Residue Changes in a Nanobody Modelled against a Diadenosine Tetraphosphate Hydrolase

The target is a diadenosine tetraphosphate hydrolase from an unclassified Streptomyces, a member of an enzyme family that cleaves the dinucleotide for which it is named. The sequence used here may be one domain of the protein.

Target sequence: MTADWRMDRIGAALKGETPTVMRRMPSGFAVIGDVQFLPGNSVLLVNQPQVQRLSFLSDMDQLGEAVETACRRLDPAFRRVNLEILGNTDPFLHAHVWPRFEWESADVVGAPVWLYPRERWNDQRFRLGPQHDVLRDAIGGELDRRRSGI

The binder is a nanobody, a single antibody domain that usually holds its antigen through three loops, CDR1, CDR2 and CDR3. Its residues are numbered sequentially along the chain shown, not by an antibody scheme.

Starting nanobody: QVQLQESGGGLVQAGGSLRLSCAASGGTGGIVMMGWFRQAPGKEREFVAASNLVFPTTYYADSVRGRFTISRDNAKNTVYLEMNSLKPEDTAVYYCAADLGDGRRYPTLDNLDFWGQGTQVTVSS

The two are predicted to dock like this:
Amino acid sequence: MTADWRMDRIGAALKGETPTVMRRMPSGFAVIGDVQFLPGNSVLLVNQPQVQRLSFLSDMDQLGEAVETACRRLDPAFRRVNLEILGNTDPFLHAHVWPRFEWESADVVGAPVWLYPRERWNDQRFRLGPQHDVLRDAIGGELDRRRSGI
Amino acid sequence: QVQLQESGGGLVQAGGSLRLSCAASGGTGGIVMMGWFRQAPGKEREFVAASNLVFPTTYYADSVRGRFTISRDNAKNTVYLEMNSLKPEDTAVYYCAADLGDGRRYPTLDNLDFWGQGTQVTVSS
């Protein structure tokens, strides 16, 4: 169950125990994903059982805009973000922010990210690593700017 | 501090192939771009190819597009330049360069932070 290993890392982020947290947000945490075959993959995790829907949606929008701005600046092939709220495997509210790019192959570019081949999800070449620090910092900086602007 | 080590240069006949490697060591976590420049005798150093290390985006000078391929192995902090269909005018010292980037998309001589010592490529006619 490949989703189980990602859920363990998400569980650690909810406890504040992992370096993947980029910023705290009103509804929870913005975290960088542990698989980066679409660099900038991020998750909004709710750590509160009674979060207001508007607060969560506002945070999701803010994270989406931060990821979009960072990726557009760092790669001219950036297209858009996909914002996804999927709850079938995890007992907690979360949203995925998936940046999408022109360099994606034709057989996946028009599909939901969850249809990417299984081997891509397990490929060590695409694990989060030090090369993604610049992207994490850029996304975090955009989140900071947007909070200051409020 | 980042250090860059090139290897794989040498002598080859026209139409032949070579593969250059550039390994980065030291504080490599901030490197956004790695690539290759070359300098022929009596000429200015010119851009050859570069790879973004965060995204699978690559750049090529027009003179090498279709003949050279840049690739990377992020686990080894290494980029490779596969040079095919070599011509005598490809003869040069090839330098690896790296950018501790502010997100610049196209490498230039004045926006790269670290340089290797270079490796000689000689293509005999």
């Amino acid at each position: 169950m490949t989703a189980d290993w990602r859920m363990d890392r998400i569980g650690a982020a909810l406890k504040g125990e992992t370096p993947t947290v980029m910023r705290r947000m009103p509804s929870g945490f913005a975290v960088i994903g542990d698989v980066q075959f679409l660099p900038g993959n991020s998750v909004l995790l709710v750590n509160q059982p009674q979060v207001q829907r508007l607060s969560f949606l506002s945070d999701m929008d803010q994270l989406g805009e931060a990821v979009e701005t960072a990726c557009r600046r760092l790669d001219p092939a950036f297209r858009r973000v996909n914002l996804e709220i999927l709850g079938n495997t995890d007992p907690f509210l979360h949203a995925h922010v998936w940046p999408r790019f022109e360099w994606e192959s034709a057989d996946v570019v028009g599909a939901p990210v969850w249809l990417y081949p299984r081997e891509r999800w397990n490929d060590q070449r695409f694990r989060l690593g030090p090369q993604h620090d610049v992207l994490r910092d850029a996304i975090g900086g955009e989140l900071d700017r947007r909070r200051s602007g409020i | 501090q980042v250090q860059l080590q090139e290897s794989g240069g040498g002598l080859v006949q026209a139409g032949g192939s070579l593969r250059l490697s550039c390994a980065a060591s030291g504080g490599t976590g901030g490197i956004v771009m790695m690539g290759w420049f070359r300098q022929a005798p009596g000429k200015e150093r010119e851009f050859v190819a570069a790879s973004n290390l965060v995204f699978p985006t690559t750049y090529y000078a027009d003179s090498v597009r279709g003949r050279f391929t840049i690739s990377r192995d992020n686990a080894k902090n290494t980029v490779y330049l596969e040079m095919n269909s070599l011509k005598p005018e490809d003869t040069a010292v090839y330098y690896c360069a790296a950018d501790l980037g502010d997100g610049r998309r196209y490498p230039t001589l004045d926006n790269l932070d670290f340089w290797g010592q270079g490796t000689q490529v000689t293509v005999s006619s």

All structures and all effects on binding described here are computed, not measured, and whether any of these designs binds in reality is unknown.

In the starting model, the nanobody sits on a mostly hydrophobic patch of the target built from helices, a strand and loops. Binder Phe55, in CDR2, lies among target residues Pro39, Cys71, Leu74, Asp75, Phe101 and Leu135. Beside it in the same loop, binder Pro56 rests on target Trp103, and binder Thr57 hydrogen-bonds to target Asp75. From CDR1, binder Val32 meets target Val134. CDR3 lies near target Arg73 with little firm contact. This design is the first baseline. Each variant is compared with the current baseline and replaces it only when predicted to bind better.

(1) Binding is evaluated for arginine in place of Gly103 together with threonine in place of Pro107, which is predicted to help binding. The double mutant becomes the baseline. Both positions are in CDR3. Gly103 only brushes target Arg73 beforehand, and Arg103 has no lasting contact; Pro107 touches nothing steadily, while Thr107 lightly meets target Arg73 and Leu74. The clearer gains lie elsewhere: binder Val32 now also rests on target Leu74, and the backbone of binder Gly101 hydrogen-bonds to target Arg73. These contacts may account for the improvement, but the two mutations are not separated, so neither can be credited alone.

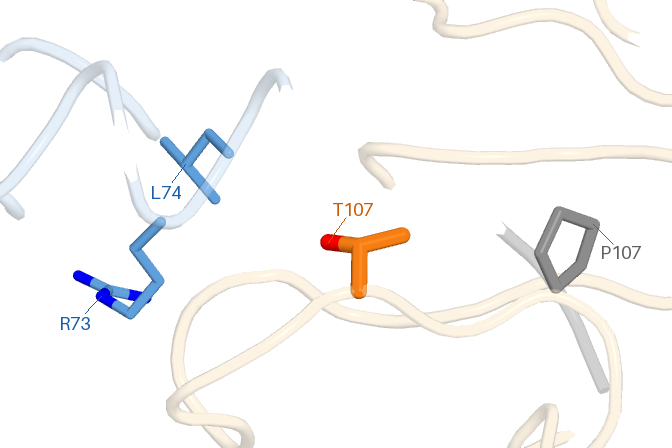
Close-up of threonine in place of Pro107, with the old binder laid onto the new pose: old side chain gray, new one orange, and target residues Arg73 and Leu74 blue. Dashes in these pictures mark polar contacts in a single prediction; a bond that most other predictions lack is treated as absent in the text.

(2) In the presence of proline in place of Arg105, binding to the target appears unaffected in the prediction, and the baseline stays as it was. Arg105 is another CDR3 residue, and its long, charged side chain makes only glancing contact with target Arg73. Pro105 makes no steady contact at all. Since both arginines are positively charged, the lost contact was probably worth little, which fits the unchanged result.

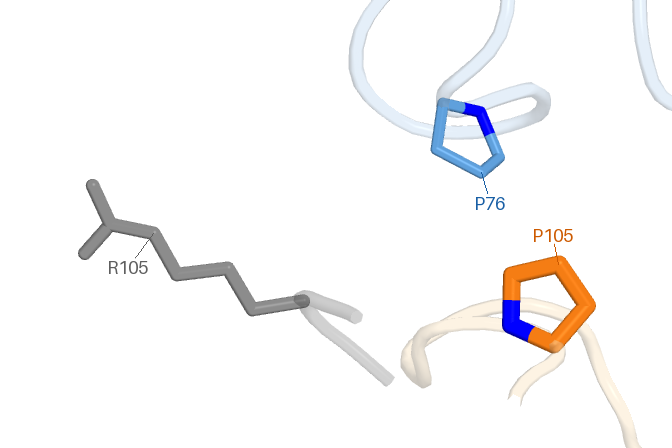
Close-up of proline in place of Arg105, with the old binder laid onto the new pose and target residue Pro76 drawn.

(3) For the binder in complex with the target, tyrosine in place of Gly29 is predicted to be an affinity-neutral change, so the baseline is kept. Gly29, in CDR1, has no side chain and only skims target Val134. Tyr29 reaches further, lying against target Asp133 and hydrogen-bonding to target Asp137. In the same model, however, binder Val32 loses target Leu74, and the backbone of binder Gly101 loses its hydrogen bond to target Arg73. The new polar contacts are plausibly offset by these losses.

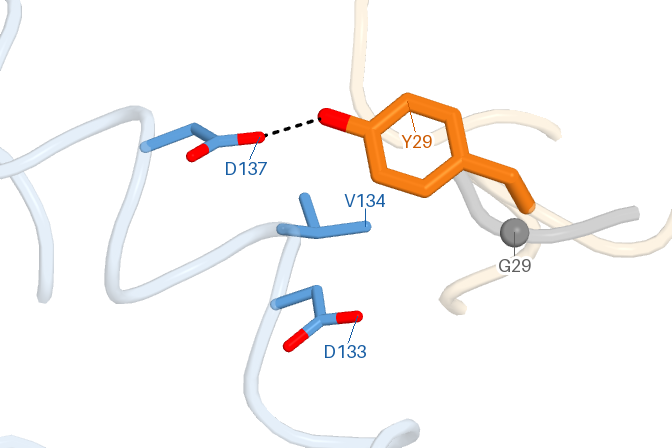
Close-up of tyrosine in place of Gly29, with target residues Asp133, Val134 and Asp137 drawn.

(4) For the variant with valine in place of Pro56, the interface with the target is predicted to bind worse, and the mutation is not carried forward. Pro56 belongs to CDR2, where its compact ring lies against the broad aromatic side chain of target Trp103. The valine complex is not modelled with confidence, so no replacement contact can be read from it. Valine is also hydrophobic but has no ring, and it may therefore cover the tryptophan less well.

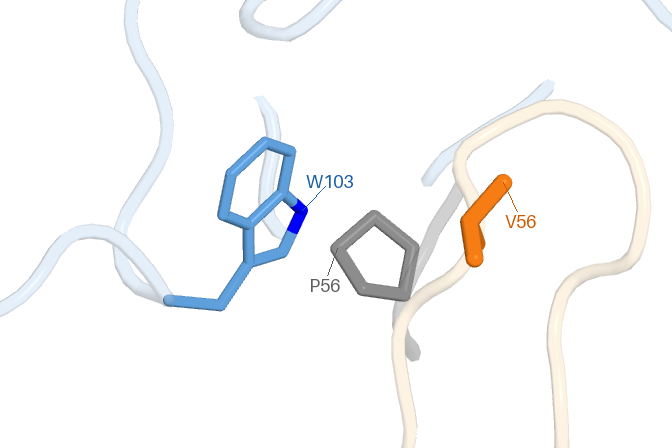
Close-up of valine in place of Pro56, with target residue Trp103 drawn.

(5) For this binder, leucine in place of Val32 is predicted to help binding, and the variant becomes the new baseline. Val32 sits in CDR1 between target Leu74 and Val134. Leu32 keeps its hold on Leu74, while its contact with Val134 is no longer seen in this model. The gain therefore does not come from touching more residues. A likely reason is that leucine, the larger hydrophobic side chain, buries more nonpolar surface against Leu74.

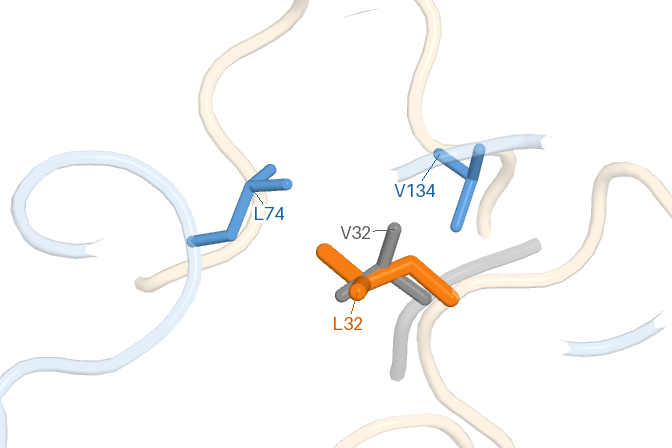
Close-up of leucine in place of Val32, with target residues Leu74 and Val134 drawn.

(6) Binding is evaluated for glycine in place of Asn52 together with valine in place of Pro56, which is predicted to hurt binding badly. The baseline is unchanged. Both residues are in CDR2. The side chain of Asn52 hydrogen-bonds to the backbone of target Leu74, and Pro56 covers target Trp103. The double mutant has no reliable modelled pose, so its contacts remain unknown. Glycine has no side chain with which to replace the asparagine's hydrogen bond. Valine at position 56 was already unfavorable alone, though against an earlier baseline, so the share owed to Asn52 is uncertain.

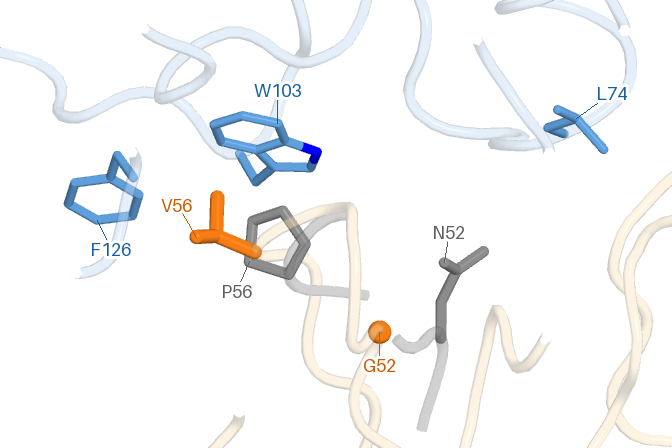
Close-up of valine in place of Pro56 and glycine in place of Asn52, with target residues Leu74, Trp103 and Phe126 drawn.

(7) In the presence of isoleucine in place of Phe55, binding to the target appears greatly diminished in the prediction, and the baseline stands. Phe55 is the CDR2 side chain that nestles among target Pro39, Cys71, Leu74, Asp75, Phe101 and Leu135. With isoleucine, the model no longer places the complex convincingly. Isoleucine is hydrophobic too, so greasiness alone seems insufficient here; the missing aromatic ring is the probable cause.

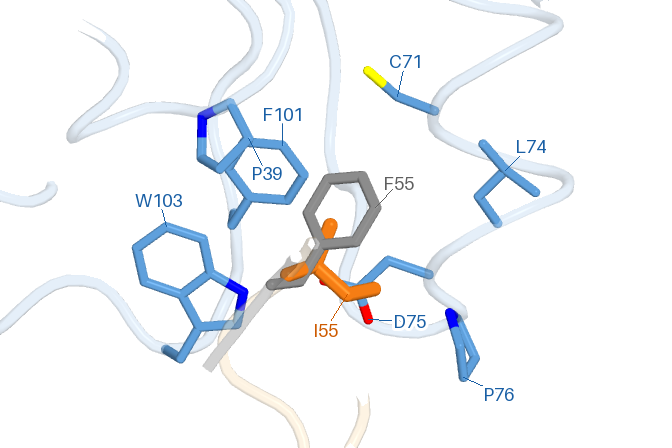
Close-up of isoleucine in place of Phe55, laid onto the earlier design's pose, with target residues Pro39, Cys71, Leu74, Asp75, Pro76, Phe101 and Trp103 drawn.

(8) For the binder in complex with the target, proline in place of Arg105, now tested beside Leu32, is predicted to be an affinity-neutral change. The baseline remains. In this context neither Arg105 nor Pro105 holds any steady contact with the target. A CDR3 side chain that does not engage the target can plausibly be exchanged at little cost, even when the exchange removes a positive charge.

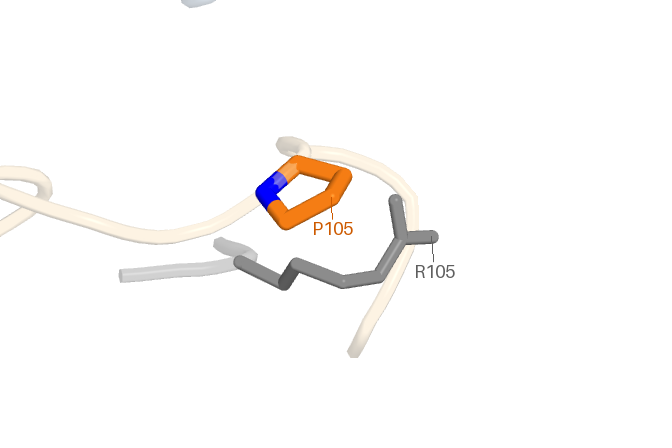
Close-up of proline in place of Arg105, with no target residue close enough to be drawn.

(9) For the variant with methionine in place of Tyr106, the interface with the target is predicted to bind no differently, and the baseline is retained. Tyr106 is in CDR3, near target Arg73 and Leu74 but without a lasting contact to either in the current model. Met106 makes none as well. An aromatic side chain with a hydroxyl group gives way to a flexible, nonpolar one, and with no firm partner on the target, the difference probably has little to act on.

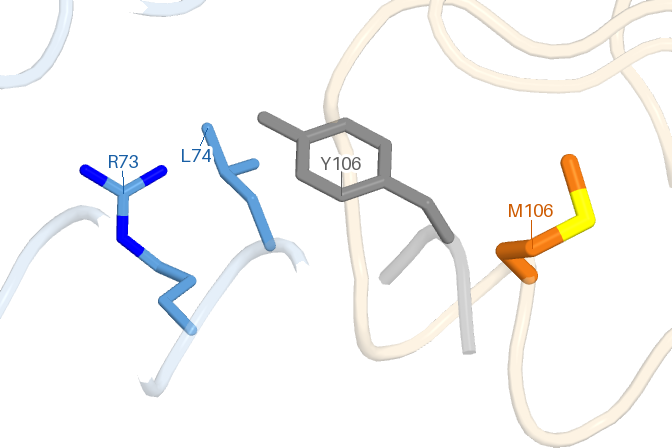
Close-up of methionine in place of Tyr106, with target residues Arg73 and Leu74 drawn.

(10) For this binder, isoleucine in place of Gly30 is predicted to hinder binding, and it is not adopted. Gly30, in CDR1, lightly touches target Val134. Ile30 instead lies against target Gln131. Several contacts appear elsewhere: binder Val54 with target Val134, the backbone of binder Arg103 in a hydrogen bond to target Arg73, and binder Tyr106 with target Arg73. Binder Phe55 loses target Cys71. The gains do not explain a worse result; one possible cost is setting a hydrophobic side chain against the polar glutamine.

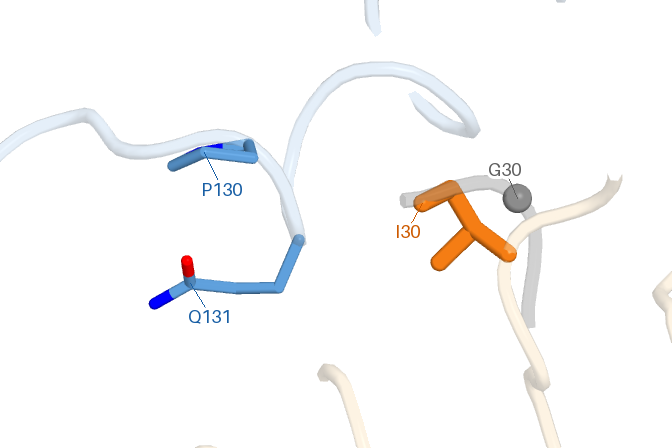
Close-up of isoleucine in place of Gly30, with target residues Pro130 and Gln131 drawn.

(11) Binding is evaluated for aspartate in place of Thr57, which is predicted neither to help nor to hurt binding. The baseline is kept. Thr57, in CDR2, hydrogen-bonds to target Asp75. Asp57 gives up that bond and brings a second negative charge close to the first. Binder Asn52 also loses its hydrogen bond to the backbone of target Leu74, and binder Phe55 loses target Cys71. Like charges repel, so a penalty would be the natural expectation, and the contacts do not explain why none is predicted.

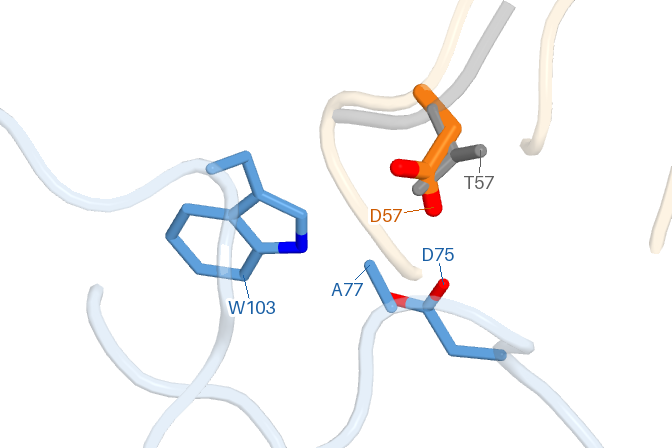
Close-up of aspartate in place of Thr57, with target residues Asp75, Ala77 and Trp103 drawn.

(12) In the presence of glutamate in place of Gly30, binding to the target appears unaffected in the prediction, and the baseline does not change. The CDR1 position keeps the same slight contact with target Val134 whether it holds glycine or glutamate. The longer, negatively charged side chain finds no firm partner on the target, which probably leaves it with little influence.

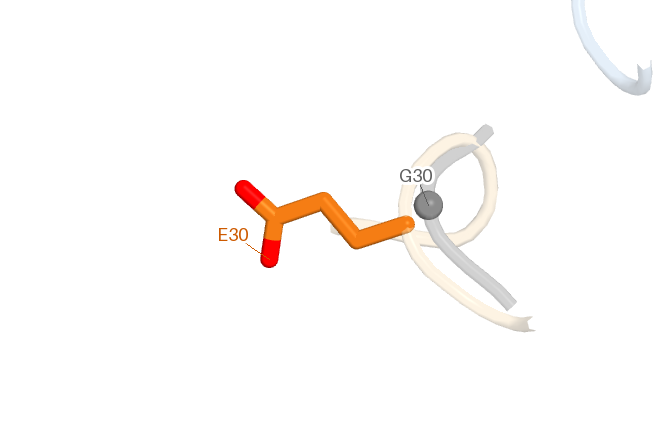
Close-up of glutamate in place of Gly30, with no target residue close enough to be drawn.

(13) For the binder in complex with the target, tyrosine in place of Thr57 is predicted to be an affinity-neutral change, leaving the baseline in place. Tyr57 retains the hydrogen bond to target Asp75 and adds contact with Asp75 and Trp103. Nearby, the backbones of binder Gly29 and target Val134 become hydrogen-bonded, and binder Val54 meets target Pro39. Against this, binder Leu32 loses target Leu74, binder Asn52 loses its hydrogen bond to the backbone of Leu74, and binder Phe55 loses target Cys71. The larger aromatic side chain appears to gain locally what the interface gives up elsewhere.

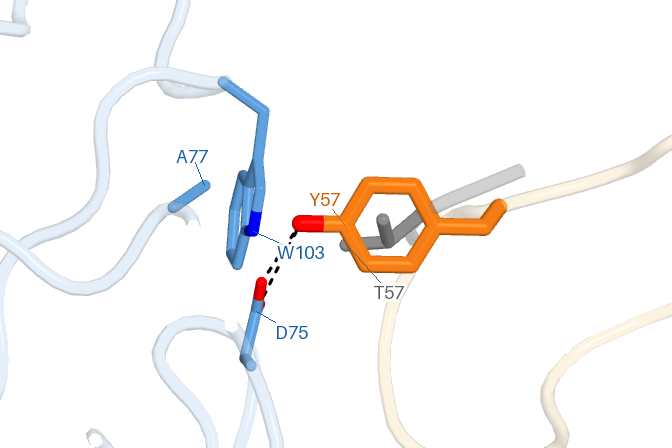
Close-up of tyrosine in place of Thr57, with target residues Asp75, Ala77 and Trp103 drawn.

(14) For the variant with tyrosine in place of Phe55, the interface with the target is predicted to bind far worse, and the baseline holds. The two side chains differ only by a hydroxyl group. Tyr55 still lies against target Pro39, Leu74, Asp75 and Phe101, and it hydrogen-bonds to the backbone of Pro39, but it loses Cys71 and Leu135. Binder Val54 gains contact with Pro39. The likely cost is placing a polar hydroxyl in largely hydrophobic surroundings, a cost the new hydrogen bond does not appear to repay.

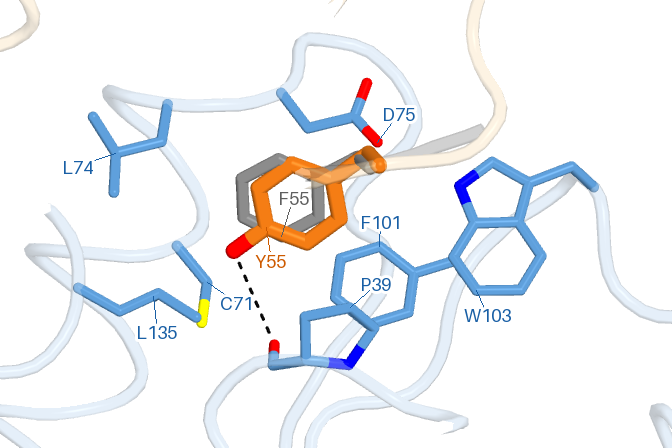
Close-up of tyrosine in place of Phe55, with target residues Pro39, Cys71, Leu74, Asp75, Phe101, Trp103 and Leu135 drawn.

(15) For this binder, valine in place of Gly29 together with valine in place of Phe55 is predicted to hinder binding severely. The baseline stays. Gly29 lightly touches target Pro130, Gln131, Asp133 and Val134, whereas Phe55 fills the hydrophobic center of the interface. No dependable pose is modelled for the pair. Valine is much smaller than phenylalanine and has no ring, which may explain much of the loss, but the contribution of Val29 cannot be separated.

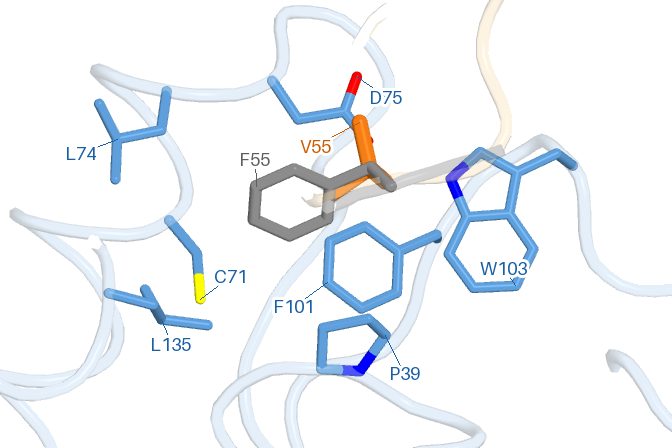
Close-up of valine in place of Phe55, laid onto the earlier design's pose, with target residues Pro39, Cys71, Leu74, Asp75, Phe101, Trp103 and Leu135 drawn.

(16) Binding is evaluated for histidine in place of Phe55, which is predicted to hurt binding badly, so the baseline is not replaced. Histidine keeps an aromatic ring, but a smaller and more polar one. The complex is again modelled without confidence, and no contacts can be assigned to His55. Polarity is the plausible fault among neighbors such as target Leu74, Phe101 and Leu135, which offer mainly nonpolar surface.

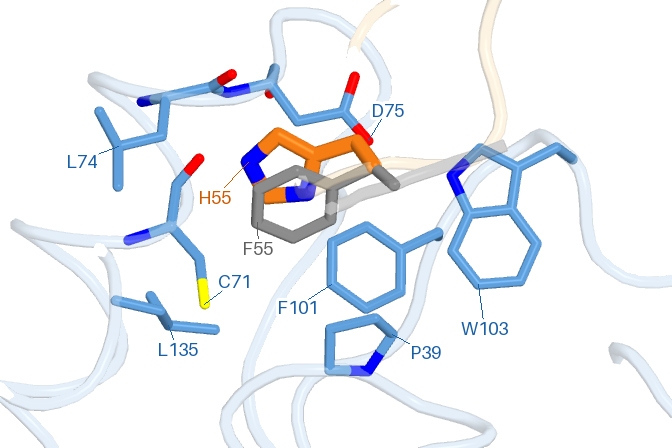
Close-up of histidine in place of Phe55, laid onto the earlier design's pose, with target residues Pro39, Cys71, Leu74, Asp75, Phe101, Trp103 and Leu135 drawn.

(17) In the presence of arginine in place of Asp102, binding to the target appears greatly enhanced in the prediction, and this variant becomes the baseline. Asp102, in CDR3, has no steady contact with the target, and Arg102 only grazes target Arg73. Elsewhere, binder Leu32 regains target Val134, and the backbone of binder Arg103 hydrogen-bonds to target Arg73. These additions may contribute, but they hardly explain so large an effect. Arg102 and Arg73 carry the same charge, so attraction between them cannot be the reason.

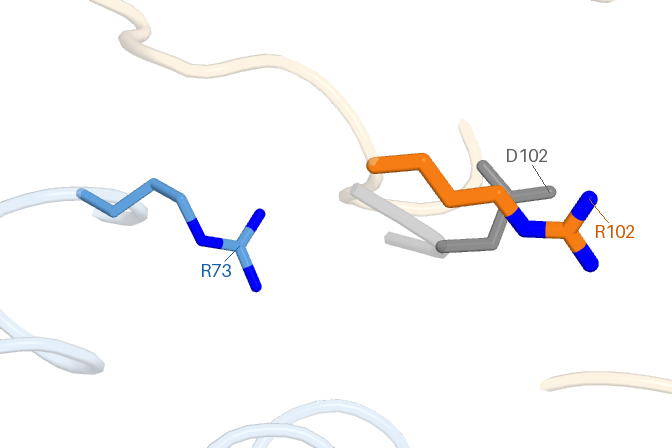
Close-up of arginine in place of Asp102, with target residue Arg73 drawn.

(18) For the binder in complex with the target, valine in place of Leu32 together with valine in place of Thr57 is predicted to be a strongly affinity-reducing change, and the baseline is unchanged. Val32 keeps target Val134 but loses Leu74. Val57 lies against target Trp103 but gives up the hydrogen bond to Asp75, which its nonpolar side chain cannot make. Also lost are binder Tyr59 on target Pro76, the backbone hydrogen bond from binder Arg103 to target Arg73, and binder Tyr106 on target Leu74. The broad loss of contacts fits the result, but the two mutations cannot be ranked against each other.

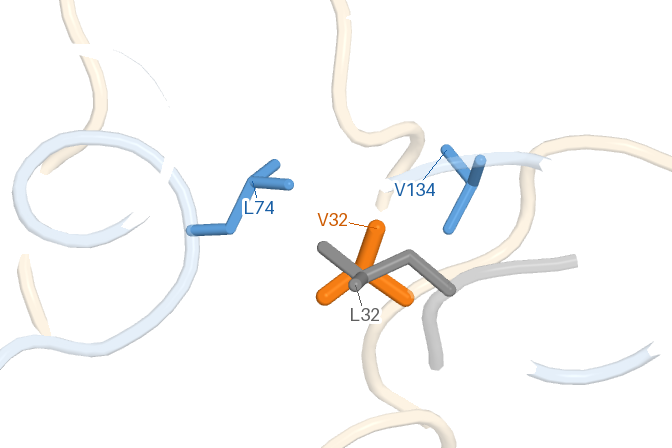
Close-up of valine in place of Leu32, with target residues Leu74 and Val134 drawn.

The best design overall is therefore the variant with arginine in place of Asp102, which also carries Leu32, Arg103 and Thr107. It is predicted to bind far better than the starting nanobody, and its interface is modelled with confidence.

Final nanobody: QVQLQESGGGLVQAGGSLRLSCAASGGTGGILMMGWFRQAPGKEREFVAASNLVFPTTYYADSVRGRFTISRDNAKNTVYLEMNSLKPEDTAVYYCAADLGRRRRYTTLDNLDFWGQGTQVTVSS

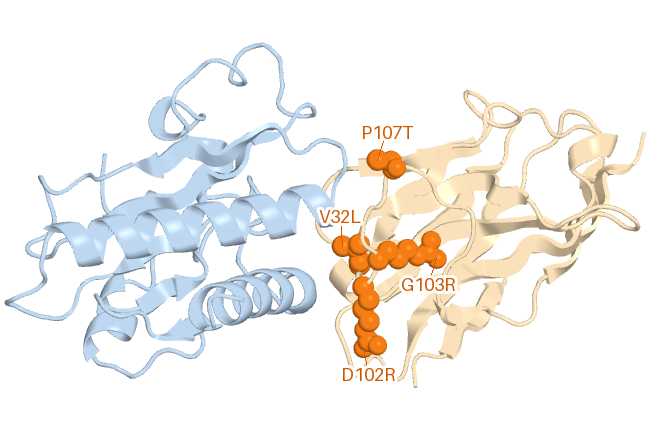
The whole final complex, with the target pale blue, the binder pale orange, and the side chains that differ from the start shown as orange spheres.

Taken together, the predictions favor a binder that centers a phenylalanine, at position 55, on the target's hydrophobic patch around Leu74, Phe101 and Leu135. This is the clearest lesson: isoleucine, tyrosine and histidine are each strongly disfavored there, and valine fails in a pair. The side chain should be both aromatic and nonpolar. Beside it, proline at position 56 suits target Trp103 better than valine does. At position 32, leucine is favored over valine against target Leu74 and Val134.

Other positions call for more caution. Thr57 hydrogen-bonds to target Asp75, yet aspartate and tyrosine are both tolerated there; valine is tested only alongside a change at position 32, so its own effect is unknown. Asn52 bonds to the backbone of target Leu74, but its replacement is tested only in a losing pair, and two neutral variants lack that bond. At position 30, glycine and glutamate are equivalent, while isoleucine is best avoided.

In CDR3, positions 105 and 106 accept the changes tried with little predicted effect. Arginine at position 102 is strongly favored over aspartate, though the contacts leave the reason open, and the benefit of Arg103 with Thr107 belongs to the pair. The backbones of binder Gly101 and Arg103 both hydrogen-bond to target Arg73 in the final model, so the shape of this loop may matter as much as its side chains. Overall, the predictions favor keeping the hydrophobic center intact, avoiding polar or ringless substitutes for Phe55, and looking for further gains at the edge of the interface.